# Interface mutations in a nanobody designed against DctD

The starting design is a 124-residue nanobody that rests its CDR2 and CDR3 loops on a largely helical face of the C4-dicarboxylate transport transcriptional regulatory protein DctD, from Burkholderiaceae. All structures and binding effects described here are computed, not measured.

Target sequence: MDDKRELIVIVEDDSGLRRAVERLLRLSGFRTRSFHSAEDSNVFEFASEARCLVIDVQLPGISGPAFYGTLHLPRPPAVFMTAYDGVRMRRAIENAGAHTVLTKPFLGDALIKEILKATGSPH

Starting nanobody: QVQLVESGGGLVQAGGSLRLSCAASGFTLSDPQMGWYRQAPGKQRELVAAITLLGLAKYGDSVKGRFTISRGNAKNTVYLQMNSLSVEDTAVYYCARLIYIIRRGDVSIKPEYWGQGTQVTVSS

Backbone model:
Amino acid sequence: MDDKRELIVIVEDDSGLRRAVERLLRLSGFRTRSFHSAEDSNVFEFASEARCLVIDVQLPGISGPAFYGTLHLPRPPAVFMTAYDGVRMRRAIENAGAHTVLTKPFLGDALIKEILKATGSPH
Amino acid sequence: QVQLVESGGGLVQAGGSLRLSCAASGFTLSDPQMGWYRQAPGKQRELVAAITLLGLAKYGDSVKGRFTISRGNAKNTVYLQMNSLSVEDTAVYYCARLIYIIRRGDVSIKPEYWGQGTQVTVSS
């Protein structure tokens, strides 16, 4: 079966949140791939395919903003998730080239809204 | 503020069809989820159909194949086409704006705003 749904790649170390975000996005009409770490060997392949990335700021190993900063241009837009919203963290996200941050806990609709905004297309 | 106004209810014979409409005002592009619920006398309100902003539809098991949810061109109107109606479909039908609640390992869908409801009565 051809799956024409747009791919969202999720990088999140908490398995509960990772599964919930995947479920949310699939229910909303997206295709998903998720990873517990930005150091997974397959993450770059799927990230290059993705319409949008959903990345936890705090990850084991390389951080979310640092990982995003390593992606070759052109790259998909990113929505970052964080438990803590501070000045240093916001600056790291901005320096990596993204401005969208969701502070946990967040409503599922907020994540969907930010993905749609980041991809630049009304639906 | 969001308002939801249902229309299209009424009396119909078994085997017949009705089309319900829900007009939303105060709707923004950030409100991706709409649904139809129904409540028969003595029963709890149940999900009939839901549609995402991207057009993915979900149906309750008892209406699958008979009912179709769709969005209007302006995205602020949803429709419920109800075919092959039976007496068991008699209920007050409510339009709702839905939100997703993140839980550990899963997602809940919760109605945030409700319309006033429209009566559908199916006679034998």

Numbering is sequential along each chain. In CDR3, Tyr100, Ile102 and Val107 gather around target Leu24, while Arg104 and Asp106 form salt bridges with target Asp14 and Arg23. CDR2 covers target Ser28, Gly29 and Phe30. Each design is compared with the parent sequence, the best one up to that point.

1. V107D puts a carboxylate in place of the CDR3 valine that contacts target Ala20, Arg23 and Leu24. In silico, affinity falls sharply relative to the parent sequence. No reliable pose emerges, but the cost of burying a charge on this largely nonpolar patch probably outweighs any attraction to Arg23.

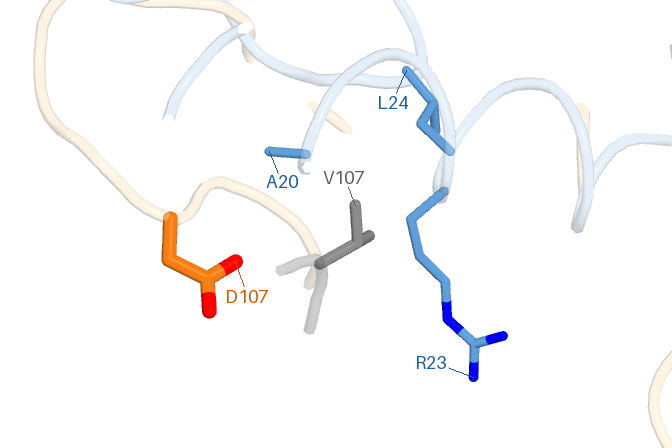
V107D laid onto the parent's pose, with the old side chain gray, the new one orange, and target Ala20, Arg23 and Leu24 blue. Each close-up shows one of several predicted models, with close polar atoms joined by dashes; a bond that most other predictions lack is treated as absent in the text.

2. Y100W enlarges a CDR3 residue that lies against target Leu24, Leu27, Gly108 and Ile112 and hydrogen-bonds through its backbone to Gly108 and Asp109. The variant shows essentially unchanged predicted binding. Tryptophan keeps the backbone bonds but loses Ile112, and binder Ile102 leaves Leu24, so extra bulk appears to offer nothing.

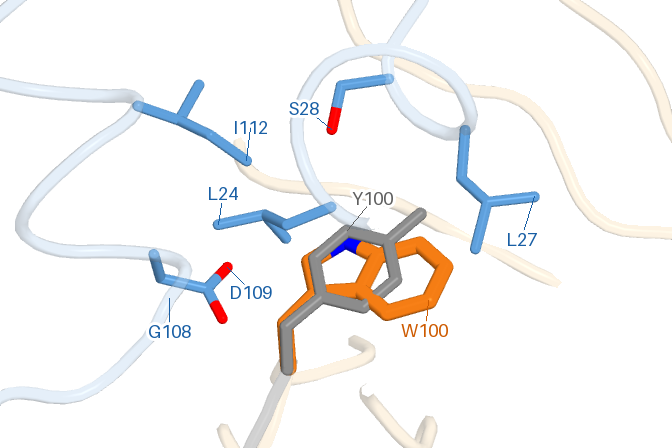
Y100W among target Leu24, Leu27, Gly108, Asp109 and Ile112.

3. L54I+Y100L alters the CDR2 leucine on target Gly29 and Phe30 and removes the aromatic ring beside target Leu24. The prediction flags a loss of affinity. With no dependable pose, contacts cannot explain the result, and neither mutation can be blamed alone.

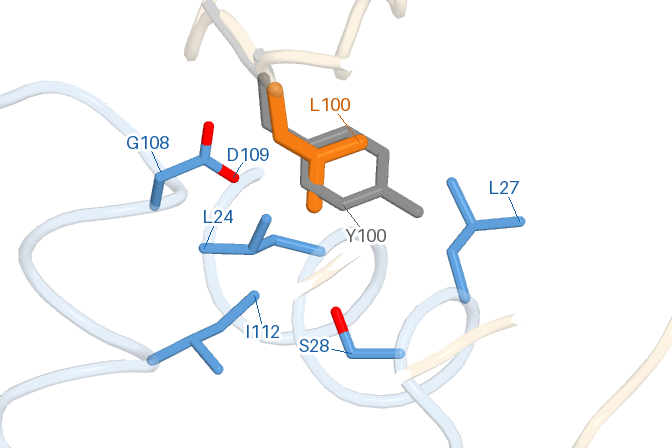
Y100L among target Leu24, Leu27, Gly108, Asp109 and Ile112.

4. P32Y+I102L changes a CDR1 proline without lasting target contact and the CDR3 isoleucine on target Leu24, Phe106 and Gly108. The binder gains substantially in predicted affinity, and both mutations are carried forward. Leu102 adds target Ala20, while Tyr32 only grazes Asp109. Elsewhere, binder Asp31 forms a salt bridge with Lys113, Leu53 reaches Leu116, and Tyr100 settles against Asp109. Leucine may fit better, or removing proline may let CDR1 rearrange; the contributions are not separated.

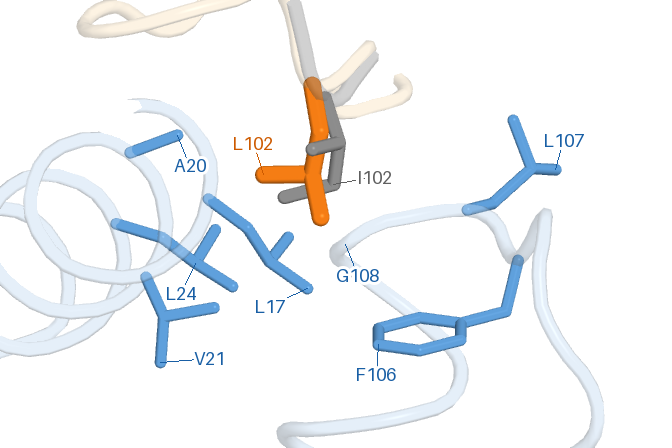
I102L beside target Ala20, Leu24, Phe106 and Gly108.

5. L56F+L98T replaces two peripheral leucines: Leu56 in CDR2 brushes target Leu27, Ser28 and Gly29, and Leu98 in CDR3 brushes Asp109. Computed affinity is on par with the parent sequence. Phe56 contacts target Arg5 and Gly29, and binder Leu53 reaches Lys113, but the loss of Asp31's salt bridge may offset these additions.

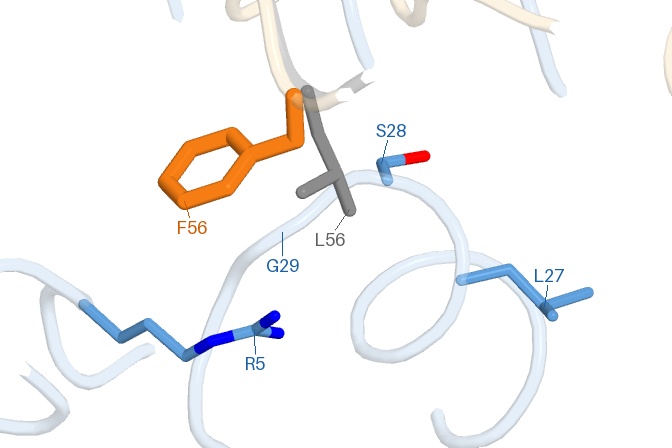
L56F near target Arg5, Leu27, Ser28 and Gly29.

6. G105Y adds a side chain to the CDR3 glycine whose backbone hydrogen-bonds to target Gly16. Modelled binding shows little change. Tyrosine preserves that bond, lies along target Ser15, Gly16 and Arg19, and hydrogen-bonds to Ser15. Covering this fairly polar surface may only repay the cost of displacing water.

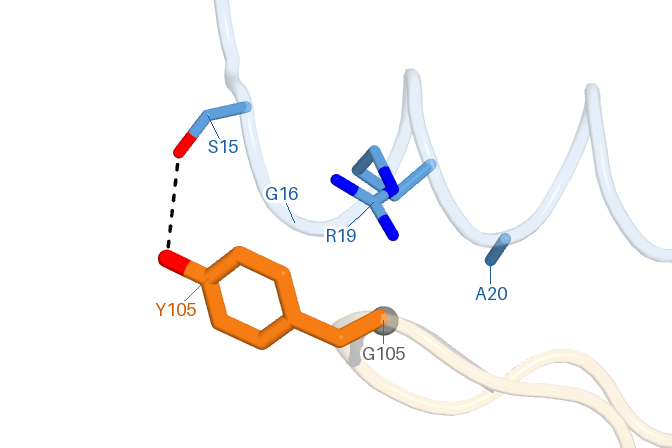
G105Y beside target Ser15, Gly16 and Arg19.

7. D106G+S108D removes the CDR3 aspartate paired with target Arg23 and introduces one at a position without stable target contact. The calculation suggests no real effect on affinity. Gly106 skims target Ala20, Asp108 stays unengaged, and binder Val107 picks up Leu27. The salt bridge seems dispensable, though compensation is possible.

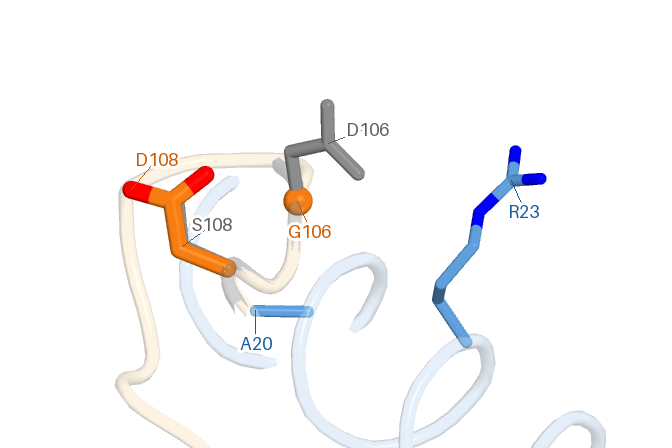
D106G+S108D with target Ala20 and Arg23.

8. K58N shortens the CDR2 lysine that hydrogen-bonds to the backbone of target Leu27. The binder keeps its predicted affinity. Asn58 makes no persistent contact, which suggests that the bond contributes little.

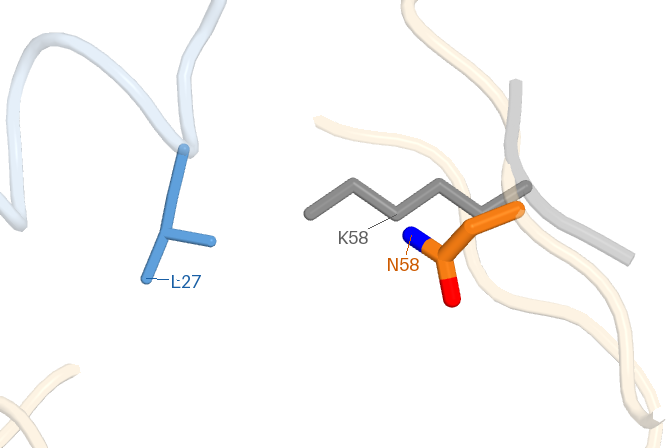
K58N near target Leu27.

9. L54T puts a small polar residue where CDR2 meets target Phe30 and Leu116. In silico, affinity roughly matches the parent sequence. Threonine retains both contacts and hydrogen-bonds to the backbone of target Ser28, while binder Thr52 loses its hold on that residue, apparently an even trade.

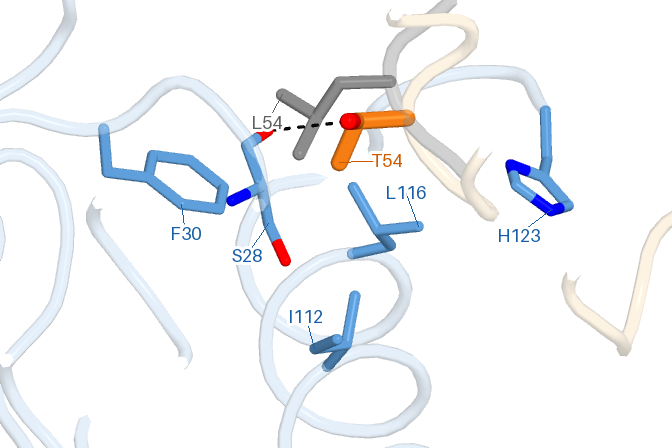
L54T beside target Ser28, Phe30 and Leu116.

10. L53M gives a longer, unbranched side chain to the CDR2 position touching target Ile112 and Leu116. The variant shows better predicted binding and becomes the parent sequence. Methionine keeps both contacts and extends to target Asp109 and Lys113, although binder Asp31 loses its salt bridge. Wider coverage of this helix probably explains the gain.

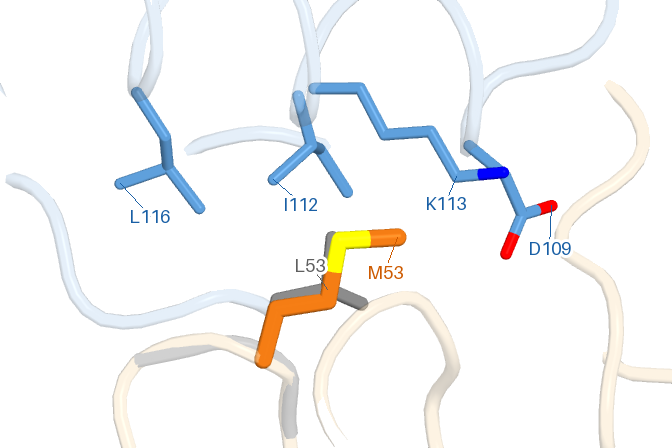
L53M against target Asp109, Ile112, Lys113 and Leu116.

11. Y100L, now alone, replaces the tyrosine that contacts target Leu24 and makes backbone hydrogen bonds to Gly108 and Asp109. The prediction flags an affinity gain, and the mutation is kept. Leucine preserves those interactions and fits against Gly108 and Asp109. Binder Asp31 regains its salt bridge, while Met53 loses Lys113 and Ile99 loses Asp109. A compact aliphatic group may sit better here; the contrast with design 3 could reflect L54I or the mutations adopted since.

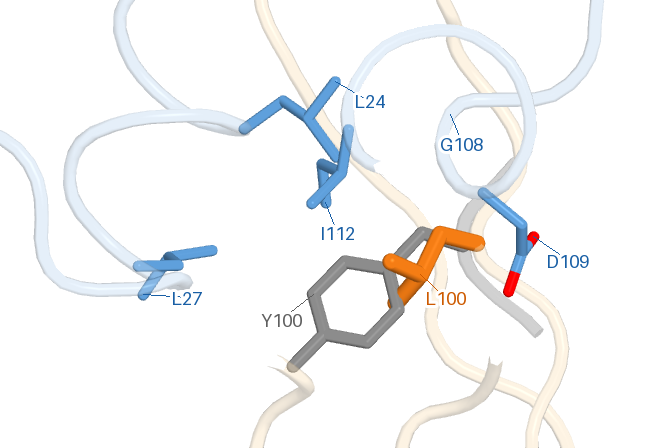
Y100L with target Leu24, Gly108 and Asp109.

12. L98Y places a ring at the CDR3 position that grazes target Asp109. The binder is expected to retain about the same affinity. Tyrosine remains just as marginal, and binder Met53 exchanges Asp109 for Lys113, apparently without net benefit.

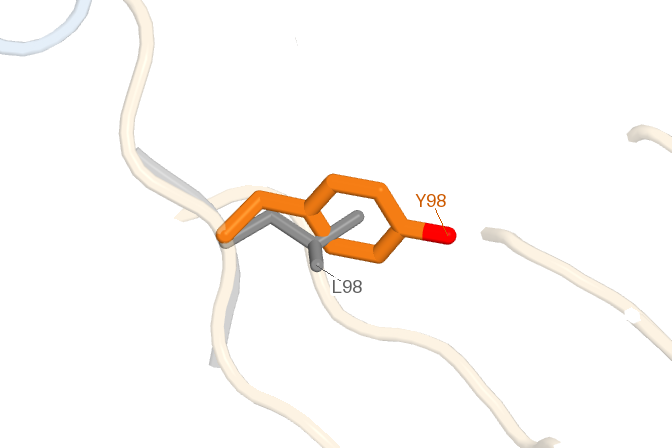
L98Y, with no target residue close enough to draw.

13. S30Y enlarges the CDR1 serine that touches target His123 and hydrogen-bonds to its backbone. Computed affinity stays level with the parent sequence. Tyrosine keeps the contact without the bond. Target Lys113 trades its salt bridge with binder Asp31 for a hydrogen bond with Tyr32, which may compensate.

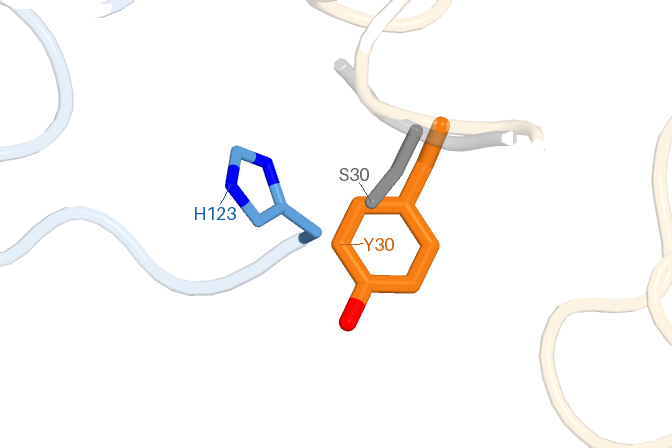
S30Y beside target His123.

14. S30M replaces the same serine on target His123 with a flexible, nonpolar residue. Predicted binding shows no appreciable change. Methionine also touches His123 without the hydrogen bond, so this bond to the end of the target chain probably matters little.

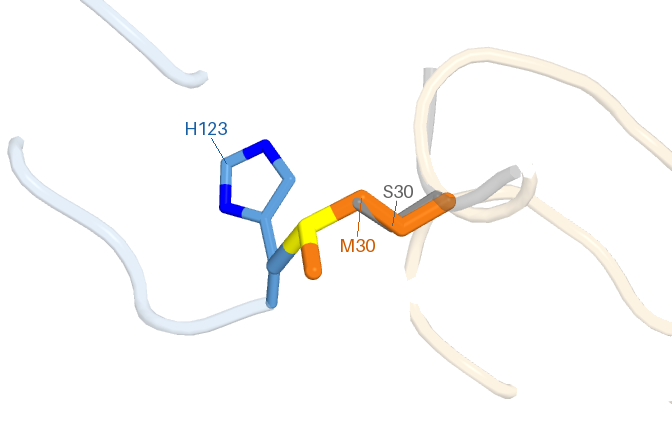
S30M beside target His123.

15. L98N turns the leucine skirting target Asp109 into a polar amide. The calculation points to a neutral effect on affinity. Asparagine stays at the fringe, binder Lys58 leans on Leu27, and Asp31's salt bridge disappears. Position 98 seems too peripheral for its chemistry to count.

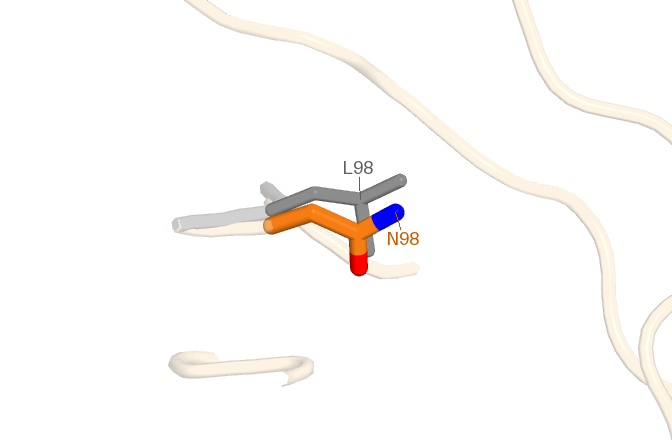
L98N, with no target residue within drawing range.

16. M53L restores leucine where methionine spans target Asp109, Ile112 and Leu116. The binder loses predicted affinity. Leucine misses Asp109, and binder Asp31 loses its salt bridge. Together with design 10, this suggests that methionine's reach is what helps.

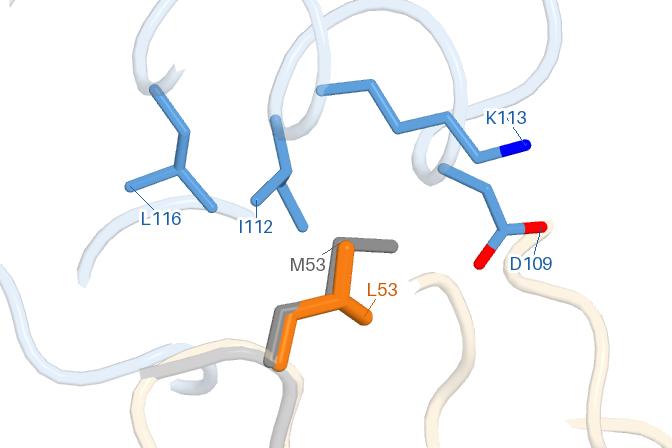
M53L against target Asp109, Ile112, Lys113 and Leu116.

17. D31P replaces the CDR1 aspartate that lies against target Lys113, pairs with its charge and hydrogen-bonds to His123. In silico, affinity drops far below the parent sequence. Proline touches Lys113 but makes neither polar interaction. In the binder's CDR2, Met53 trades Asp109 for Ser28, Leu54 loses Leu116, and Lys58 loses its bond to Leu27. Other designs shed the salt bridge without penalty, so backbone restriction, the missing His123 bond or the CDR2 changes probably contribute.

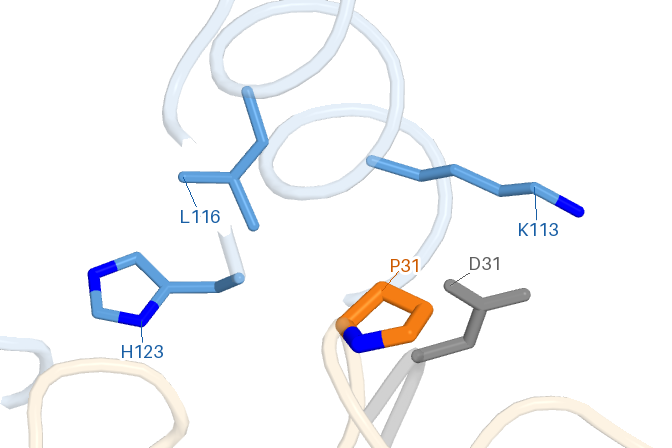
D31P near target Lys113, Leu116 and His123.

18. I99L moves the branch point of the CDR3 side chain resting on target Leu107. The binder holds its modelled affinity. Leucine makes the same contact, suggesting that either aliphatic shape serves.

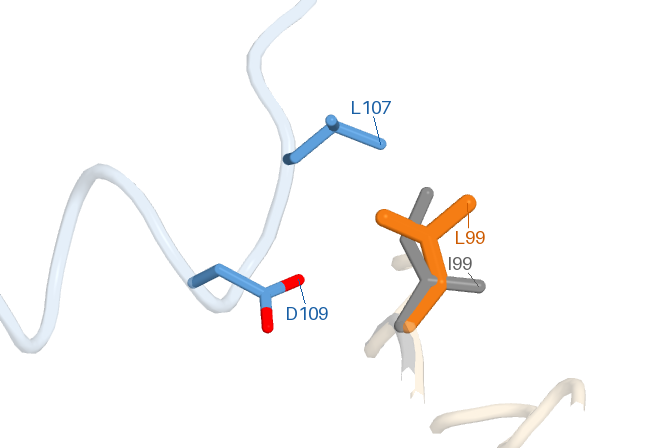
I99L beside target Leu107 and Asp109.

The best design overall is design 11, which carries P32Y+L53M+Y100L+I102L. Its interface is modelled with confidence, and its predicted binding is far better than that of the starting design.

Final nanobody: QVQLVESGGGLVQAGGSLRLSCAASGFTLSDYQMGWYRQAPGKQRELVAAITMLGLAKYGDSVKGRFTISRGNAKNTVYLQMNSLSVEDTAVYYCARLILILRRGDVSIKPEYWGQGTQVTVSS

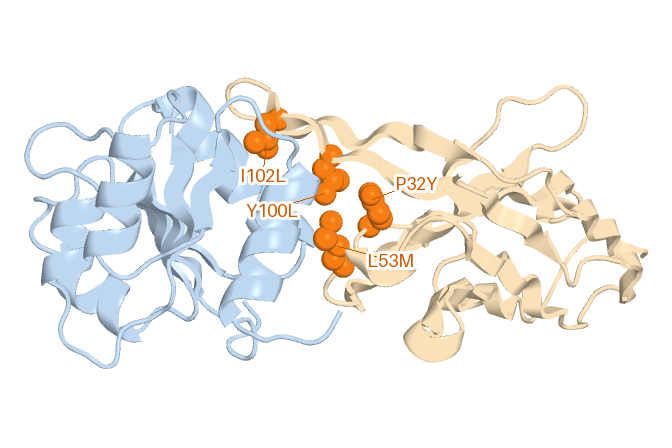
The final complex, with the target pale blue, the binder pale orange, and side chains that differ from the start as orange spheres.

The predictions favor a binder that surrounds target Leu24 with aliphatic side chains, here Leu100, Leu102 and Val107, while CDR3 keeps its backbone hydrogen bonds to target Gly16, Gly108 and Asp109. They prefer a long, flexible methionine at binder position 53, along the helix bearing Ile112 and Leu116, and aspartate over proline at position 31, beside target Lys113. Binder Tyr32 and Leu102 are supported only as a pair. The substitutions tried at binder positions 30, 56, 58, 98, 99, 105, 106 and 108 make little predicted difference, even where they add contacts, and position 54 accepts threonine. The changes to avoid are a negative charge at position 107, proline at position 31 and, less certainly, isoleucine at position 54.